# A helical minibinder at the surface of an acetyltransferase

The target is ribosomal protein S18-alanine N-acetyltransferase from Bacillota. Its site combines strands bearing aromatic and aliphatic side chains with neighbouring loops and helices that carry many charged groups.

Target sequence: MEPELIVRPLGEEDVDAAATIETLCFTDPWSRDSLYRDITDNPAALYLGAYVEGKMIGFGGVWCVLDESFISTICIVPSARRMGAGSFLLESLMHAARAMGARDMTLEVRVSNAVAQRMYQNHGFTSVGLRKKYYSDNGEDAYIMWCRLEDCPREENPV

The 88-residue starting minibinder: QESARDRIHELLFILFELYRELMEVVERRYGDYDGSGDVWKDFFEEFFEVLVDLLDGSPSDKQARLIERIIRKLLRKMRKMQRALDAR

The predicted pose of the binder on its target:
């Protein structure tokens, strides 16, 4: 049996599930109230959820301001990793940002997170900066990675 | 933490003031002929309100760094736009 992965926009009703996933994925999660405001009230932001059999297994957000876009958060629950859900969610965010008028996208990633870095590289991101001691929990550096959205090699078929 | 939040608030204030100056120049030179200027003003003013609320809500380090990076990028873009308008 092949589980079907669905990606769709988040609304107010999805905030509790998203907040739960954020706390499962990060040591410094966005608060529920911040996610609520960003999902429902931020005119720059779009949030997408990833679902398997009606259950949210991940979500992500992008802020689009002028012609720039910025990944705000992106995560897949540990139990659902290795299903390609992260790549599909990232592709959906990139497509949505382009549709909102962004020409490029940036994100931050721990220098130790080789898995995420490879996923971003496979989607056309390259490292364009290093931020020393960016993560306060262990003093780890971050790469700033960048992609030109019109040059991304992924198909635009269903989100 | 508290010092970083104060820095980001200062940057946001500077950004908001620069935005207002730019919008005044744009309105003076181009007017609000078709009403599209109202759409951009509503977007940015609402966006700035969201940023203030997020900063006041004790943001995580991840959230604060995102906000600061976005503000600094917008400052650079708006200063570039201001210089381009002044050169005309």
């Amino acid at each position: 049996m092949e589980p079907e992965l669905i990606v769709r926009p988040l609304g107010e009703e999805d905030v509790d599930a998203a907040a739960t996933i954020e706390t499962l994925c990060f040591t410094d999660p966005w608060s529920r109230d911040s996610l609520y405001r960003d999902i429902t009230d931020n005119p720059a932001a779009l949030y997408l959820g990833a679902y398997v059999e009606g259950k949210m297994i991940g979500f992500g957000g992008v802020w689009c301001v002028l012609d720039e876009s910025f990944i705000s958060t992106i995560c897949i629950v540990p139990s659902a990793r290795r299903m390609g859900a992260g790549s599909f969610l990232l592709e959906s965010l990139m497509h949505a940002a382009r549709a909102m008028g962004a020409r490029d996208m940036t994100l931050e990633v721990r220098v130790s997170n080789a898995v995420a870095q490879r996923m971003y590289q496979n989607h056309g991101f390259t490292s364009v900066g290093l931020r020393k001691k960016y993560y306060s929990d262990n003093g780890e550096d971050a790469y700033i990675m960048w992609c030109r959205l019109e040059d991304c090699p992924r198909e635009e078929n269903p989100v | 933490q508290e010092s970083a939040r104060d820095r980001i608030h200062e940057l946001l204030f500077i950004l908001f003031e620069l935005y207002r100056e730019l919008m005044e120049v744009v309105e003076r030179r181009y007017g609000d002929y078709d009403g599209s200027g109202d759409v951009w003003k509503d977007f940015f003013e609402e966006f700035f309100e969201v940023l203030v609320d997020l900063l006041d809500g004790s943001p995580s380090d991840k959230q604060a760094r995102l906000i600061e990076r976005i503000i600094r990028k917008l400052l650079r873009k708006m200063r570039k736009m201001q210089r381009a308008l002044d050169a005309r």

All structures here are predicted, and every verdict on binding is computed from their interfaces rather than measured. Each step alters the working design, the best so far, and its changes carry forward only if they improve the prediction.

## The hydrophobic centre and the pocket beside it

Step 1. Do F47Y, K73V and L74K make this a weaker binder? Binder Phe47 rests against target Asn42, Ala44, Trp63 and Val65. Binder Lys73 pairs with target Glu68 and touches Phe70, while binder Leu74 meets target Val65 and Leu66.

Result: Yes, it is predicted to be weaker. Tyr47 keeps only target Ala44 and Val65, Val73 loses the salt bridge, and Lys74 takes up one with Glu68. Reduced aromatic packing may contribute, but the three effects cannot be separated.

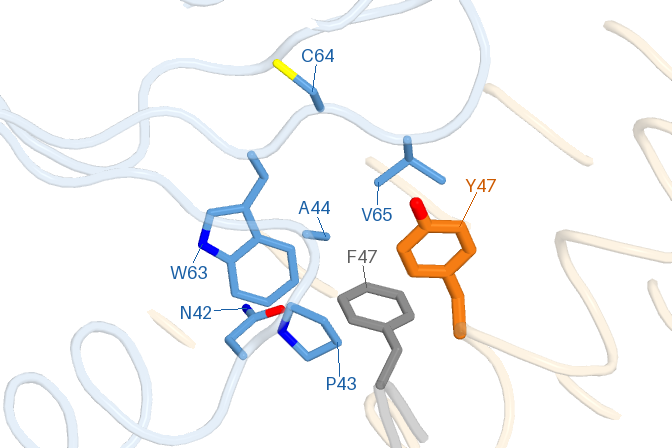
F47Y, with the old side chain in gray, the new in orange, and target residues including Asn42, Ala44, Trp63 and Val65 in blue. Only one of the repeated predictions is pictured each time, with dashes for its possible hydrogen bonds; the description keeps to bonds found in a majority of the models.

Step 2. Binder Leu66 sits among target Trp30, Trp63 and Ser72. Does the L66F variant hold on as well as before?

Result: No, it is expected to hold on far less well. The binder cannot be placed reliably, so its new contacts are unknown. A rigid ring may be too bulky for the space leucine fills.

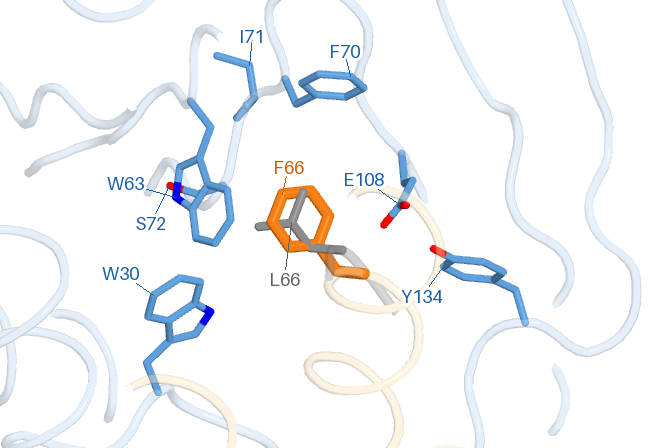
L66F laid onto the earlier design's pose, near target Trp30, Trp63, Phe70 and Ser72.

Step 3. Should F43P, L54F and K62Q go into affinity maturation? Binder Phe43 touches target Pro43 and Ala44, and binder Leu54 touches target Ser34 and Trp63. Binder Lys62 forms a salt bridge with target Glu22, hydrogen-bonds to Asp28 and Thr73, and lies against Trp30.

Result: No; they greatly undermine predicted binding. Pro43 of the binder makes no lasting contact, Phe54 shifts to target Trp30 and Arg37, and Gln62 retains only Trp30. Both the lost charge and a proline within helix 2 are plausible causes.

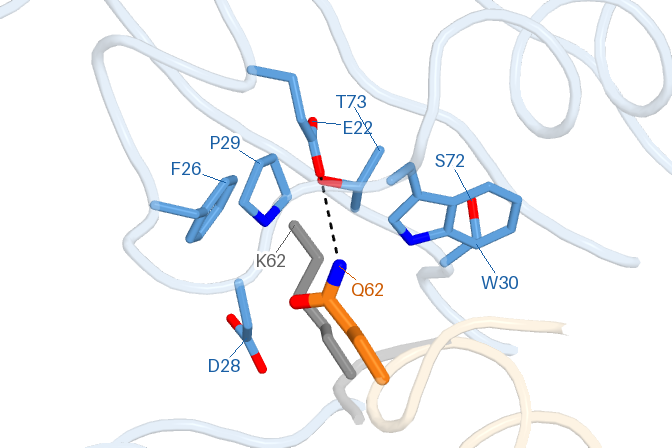
K62Q beside target Glu22, Asp28, Trp30 and Thr73.

Step 4. Might K62R, replacing that same lysine among target Glu22, Asp28, Trp30 and Thr73, be expected to bind more poorly?

Result: No; it is predicted to bind better, and K62R enters the working design. Arg62 keeps the polar contacts, trades target Trp30 for Phe26, and adds a hydrogen bond to the Asp28 backbone. Its broad guanidinium group probably satisfies more of this acidic pocket than lysine's amine can.

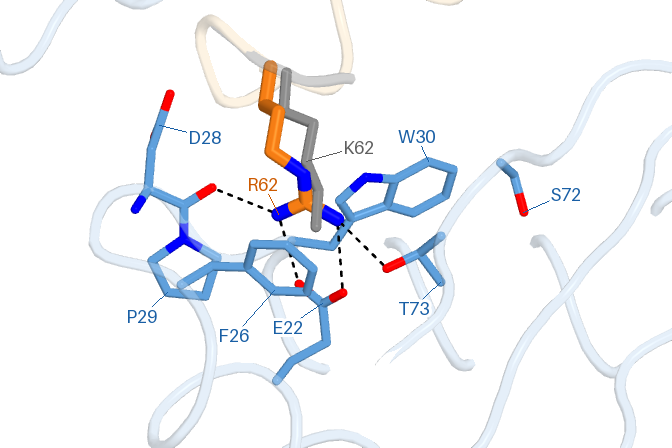
K62R among target Glu22, Phe26, Asp28, Trp30 and Thr73.

## Along the faces of helices 2 and 3

Step 5. Is the L54E, Q63H and I70L version a better binder than the working design? Binder Leu54 contacts target Ser34, Arg37 and Trp63; binder Gln63 meets target Trp30 and Ser34; binder Ile70 lies on target Trp63 and Phe70.

Result: No, it is modelled as a much poorer binder. His63 preserves its contacts and Leu70 adds target Val65, but Glu54 leaves Trp63 and only grazes Ser34 and Arg37. A carboxylate replacing a packed leucine is a likely, though unproven, culprit.

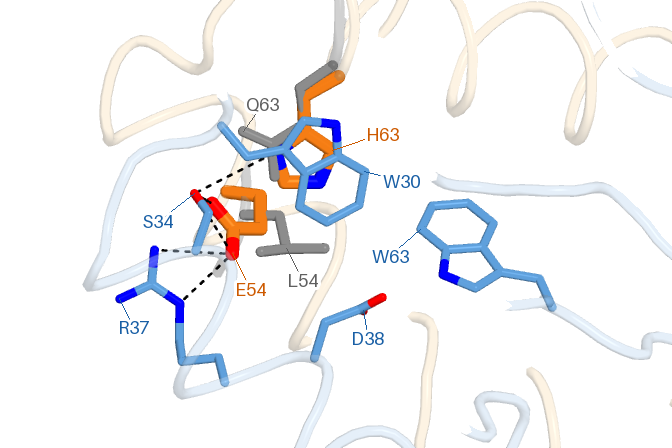
L54E and Q63H near target Trp30, Ser34, Arg37 and Trp63.

Step 6. Binder Arg65 leans on target Tyr134 and hydrogen-bonds to its backbone. Does R65H weaken binding?

Result: Predicted binding is not weaker, just equivalent, so Arg65 stays. Histidine makes the same contacts, which suggests that arginine's length and charge are dispensable here.

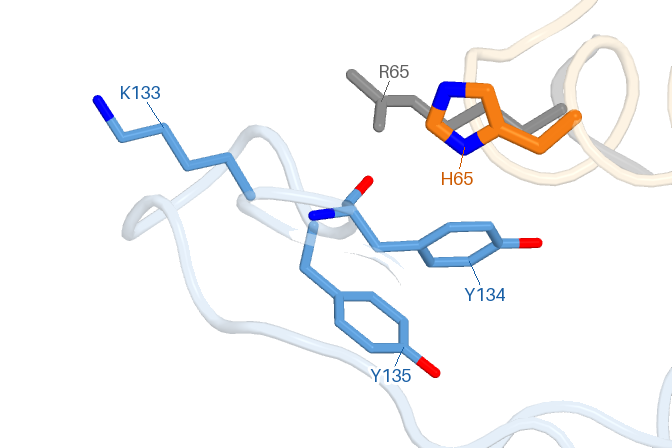
R65H beside target Lys133, Tyr134 and Tyr135.

Step 7. Does a variant with F47I, S60R and R65W still hold the target as well? Binder Phe47 covers target Ala44, Trp63 and Val65, the binder's loop residue Ser60 brushes target Asp28, Pro29 and Trp30, and binder Arg65 engages target Tyr134.

Result: No, its computed hold is far weaker. Ile47 reaches only target Trp63, Arg60 finds no stable partner, and Trp65 touches target Arg131 and Tyr134 without the hydrogen bond. Thinner packing along helix 2 and the missing bond could both matter.

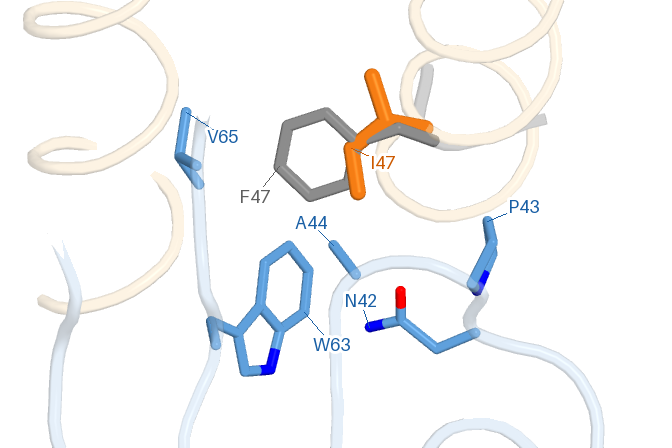
F47I facing target Ala44, Trp63 and Val65.

Step 8. Do F43D, F44M and R69W belong in an affinity-maturation round? Binder Phe43 and Phe44 together cover target Pro43, Ala44, Val65 and Leu66. Binder Arg69 pairs with target Glu108, hydrogen-bonds to Thr106 and touches Ile144.

Result: No; modelled binding suffers badly. Asp43 and Met44 largely disengage, while Trp69 lies against target Phe70, Thr106 and Ile144 with neither polar interaction. The new ring apparently cannot repay the combined losses.

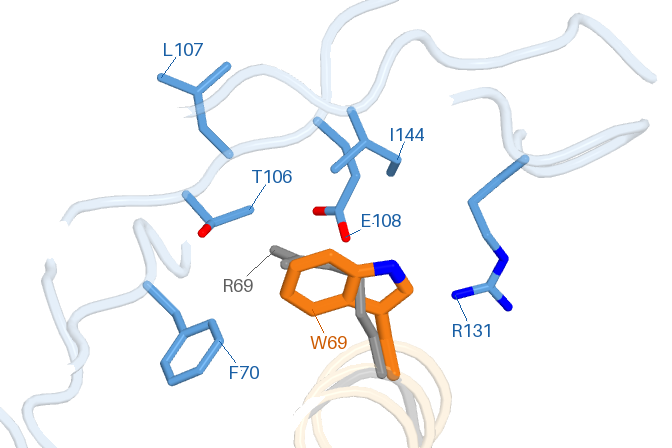
R69W near target Phe70, Thr106, Glu108 and Ile144.

## The charged patches around the centre

Step 9. Binder Gly57, in helix 2, has no consistent target contact. Might G57H bind more poorly?

Result: Yes, poorer binding is expected. His57 touches and hydrogen-bonds to target Arg37, but binder Val50, Asp61 and Arg69 lose their packing against target Arg37, Ser136 and Glu108, respectively. The added contact may come at the price of a disturbed fit elsewhere.

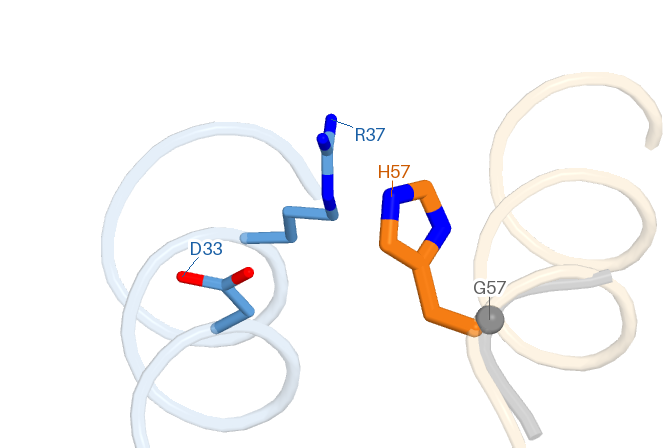
G57H beside target Asp33 and Arg37.

Step 10. Binder Lys77 lies along target Leu66 and Glu68, forming salt bridges with Asp67 and Glu68. Is the K77R version a better binder?

Result: No, it is predicted to be poorer. Arg77 keeps the salt bridges but loses the packing, so lysine's shape seems to count alongside its charge.

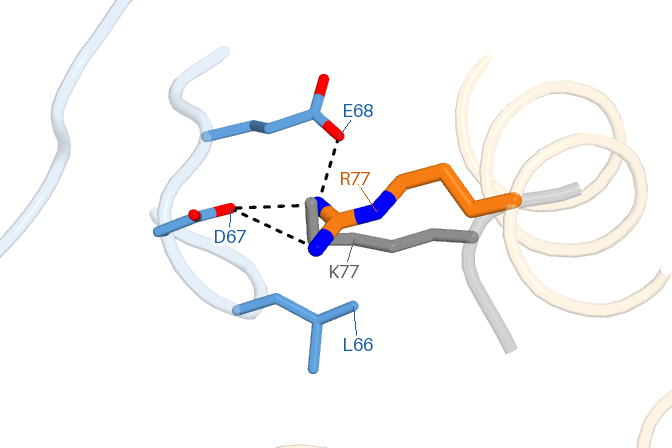
K77R next to target Leu66, Asp67 and Glu68.

Step 11. Do D53E, S60A and R62E make a weaker binder? Binder Asp53 pairs with target Arg37, binder Ser60 skims the target's Asp28 loop, and binder Arg62 engages target Glu22, Phe26, Asp28 and Thr73.

Result: Yes, much weaker in the prediction. No trustworthy bound arrangement emerges. Repulsion between Glu62 and the acidic pocket is a reasonable guess, although the other changes may contribute.

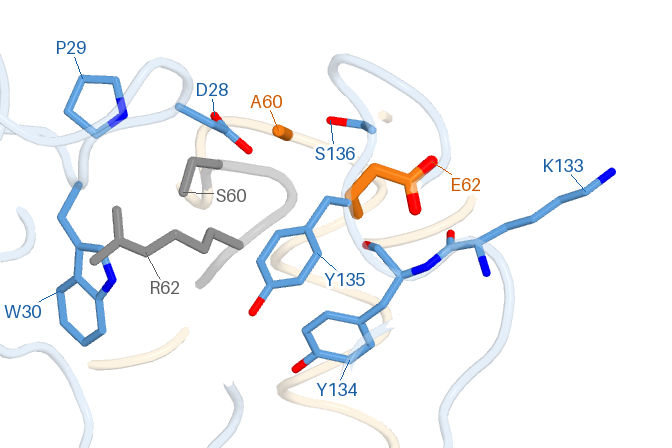
R62E and S60A laid onto the earlier design's pose, with target Asp28, Pro29, Trp30 and Tyr134.

Step 12. With E46S, S60G and K73R, does the binder hold on as well? Binder Glu46 touches target Pro43, binder Ser60 lightly meets the target's Asp28 loop, and binder Lys73 contacts target Glu68 and Phe70.

Result: No, it is expected to hold on less well. Arg73 keeps the salt bridge and adds target Trp146, but Ser46 disengages and Gly60 only grazes target Ser34. Binder Phe43, Phe44 and Val50 also shed contacts, suggesting that helix 2 sits less snugly.

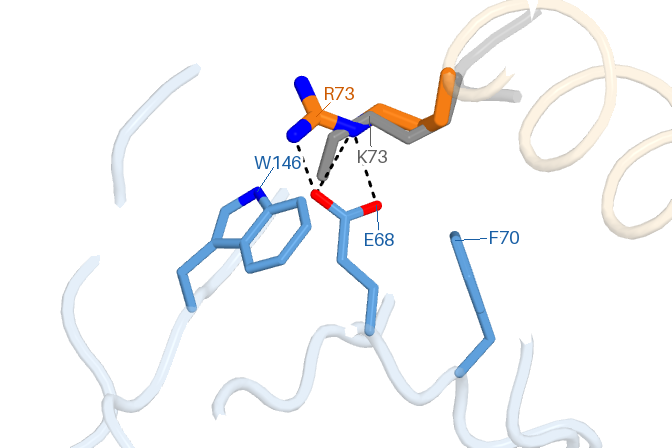
K73R with target Glu68, Phe70 and Trp146.

Step 13. Should R62H go forward to affinity maturation? It replaces the arginine that pairs with target Glu22 and meets Phe26, Asp28 and Thr73.

Result: No; it sharply undermines computed binding. His62 keeps only the hydrogen bond from its own backbone to target Asp28. Being shorter and mostly uncharged, histidine probably can neither span the pocket nor complement its charge.

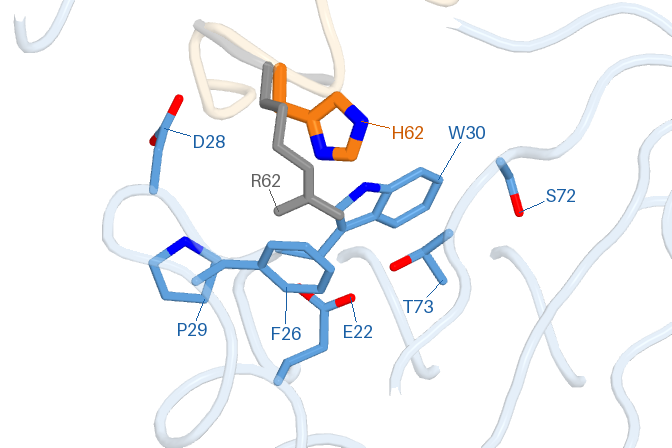
R62H among target Glu22, Phe26, Asp28 and Thr73.

## The rim and the adjoining nonpolar surface

Step 14. Binder Glu46 rests on target Pro43. Would E46V be expected to bind more poorly?

Result: No; predicted binding is similar, and Glu46 stays. Valine also rests on target Pro43, so this contact appears to need some hydrocarbon surface but no charge.

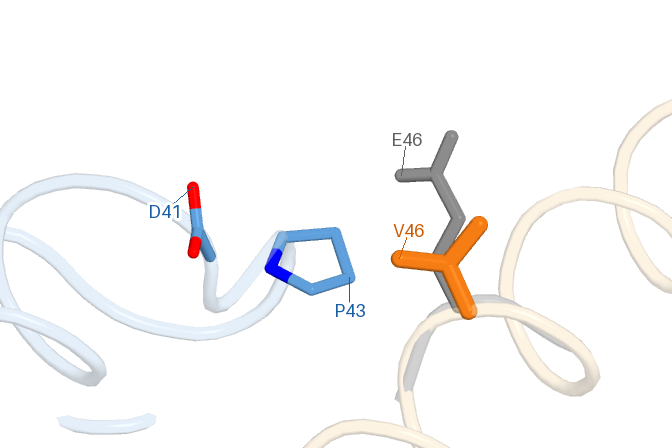
E46V near target Asp41 and Pro43.

Step 15. Binder Asp61 hydrogen-bonds to target Ser136 and, through its backbone, to the similarly charged target Asp28. Is the D61H version better than the working design?

Result: No, they are modelled as on par, and Asp61 stays. His61 removes the close pairing of negative charges but loses the hydrogen bond to target Ser136. The two effects may cancel.

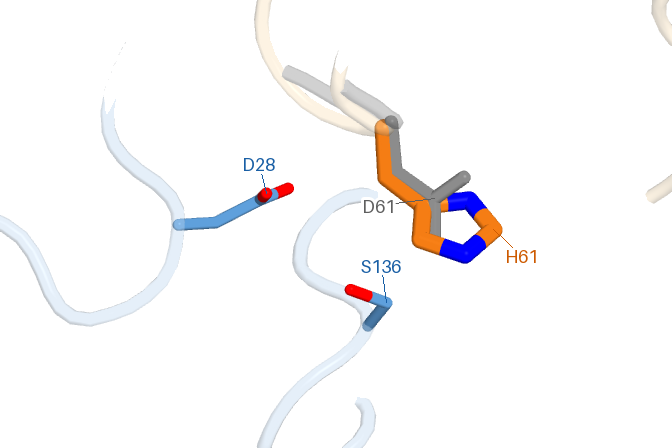
D61H with target Asp28 and Ser136.

Step 16. Do R65H, I70V and L74T weaken the binder? Binder Arg65 engages target Tyr134, binder Ile70 lies on target Trp63 and Phe70, and binder Leu74 touches target Val65.

Result: Predicted binding is in fact stronger, and all three changes join the working design. The new residues keep the same partners. Binder Leu66 and Ile67 gain contact with target Trp63, and binder Phe47 with target Asn42, while binder Asp61 loses packing against target Ser136. Smaller side chains may let the helices settle closer. R65H alone is neutral, which points to the other changes or to the combination.

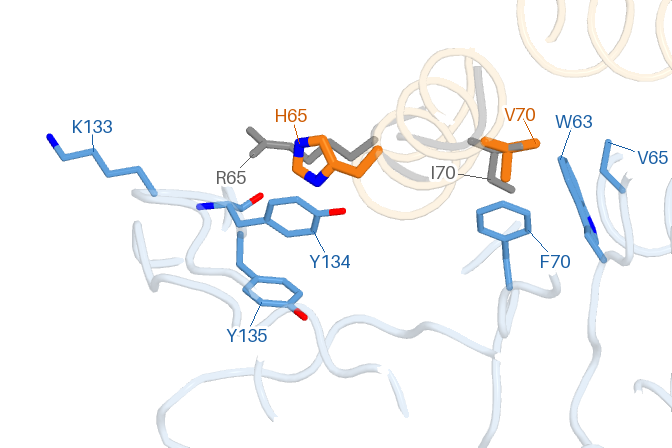
I70V and R65H near target Trp63, Val65, Phe70 and Tyr134.

Step 17. Does the V50F, G57H and K73R variant hold on as well as before? Binder Val50 touches target Arg37, Asp41 and Asn42, binder Gly57 has no regular partner, and binder Lys73 meets target Glu68 and Phe70.

Result: Yes, about as well in the prediction, so the working design stands. Phe50 additionally reaches target Asp38 and Trp63, His57 bonds to target Arg37, and Arg73 keeps its salt bridge. Binder Asp53 and Leu54 lose packing against target Arg37 and Ser34, respectively, which may offset those gains.

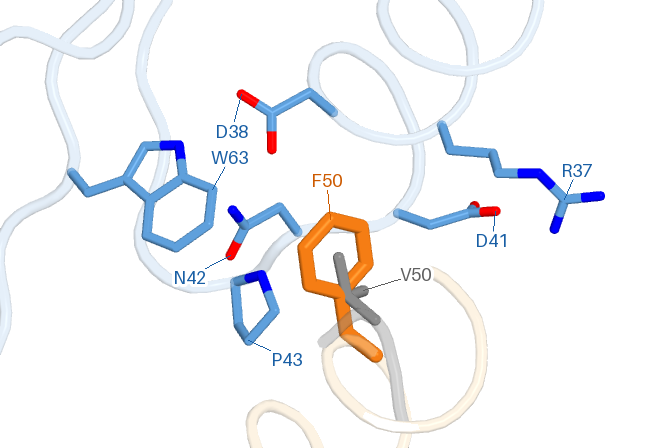
V50F among target Arg37, Asp38, Asp41, Asn42 and Trp63.

## The interface as a whole

The best design carries K62R, R65H, I70V and L74T, and is predicted to bind far better than the starting design.

Its sequence: QESARDRIHELLFILFELYRELMEVVERRYGDYDGSGDVWKDFFEEFFEVLVDLLDGSPSDRQAHLIERVIRKTLRKMRKMQRALDAR

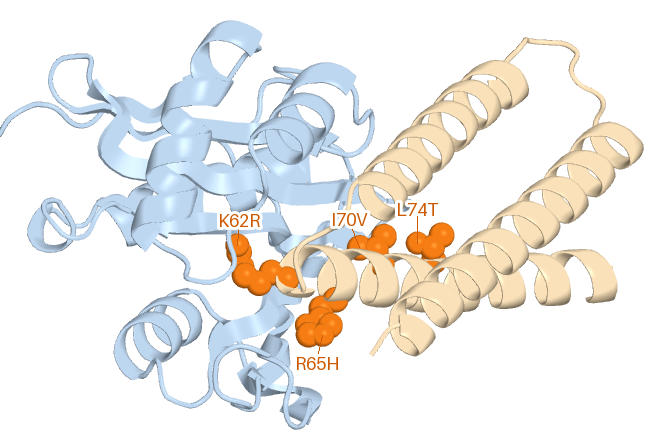
The whole final complex, with the target in pale blue, the binder in pale orange, and the side chains changed by K62R, R65H, I70V and L74T as orange spheres.

The predictions favor a long, positive side chain at binder position 62, facing target Glu22, Asp28 and Thr73. Arginine does better than lysine there, and histidine does far worse than arginine. That preference is local, since binder position 77 favors lysine over arginine. Binder Asp53, Arg69 and Lys73 supply further salt bridges, though none is tested alone.

Around target Trp30, Trp63, Val65 and Phe70, the predictions favor well-fitted, largely nonpolar packing. On binder helix 3, this means leucine at 66 and, as a set, the compact His65, Val70 and Thr74. On helix 2, it means keeping Phe43, Phe44, Phe47 and Leu54, although that evidence comes from combined changes. The binder's rim is more tolerant, accepting valine at 46 and histidine at 61 or 65.

The models disfavor phenylalanine at binder position 66, histidine added alone at 57, and combinations that remove the positive charge at 62 or put acids in place of helix 2's hydrophobic residues. Several variants gain a contact with no gain in predicted binding, so any new contact is best weighed against those it displaces.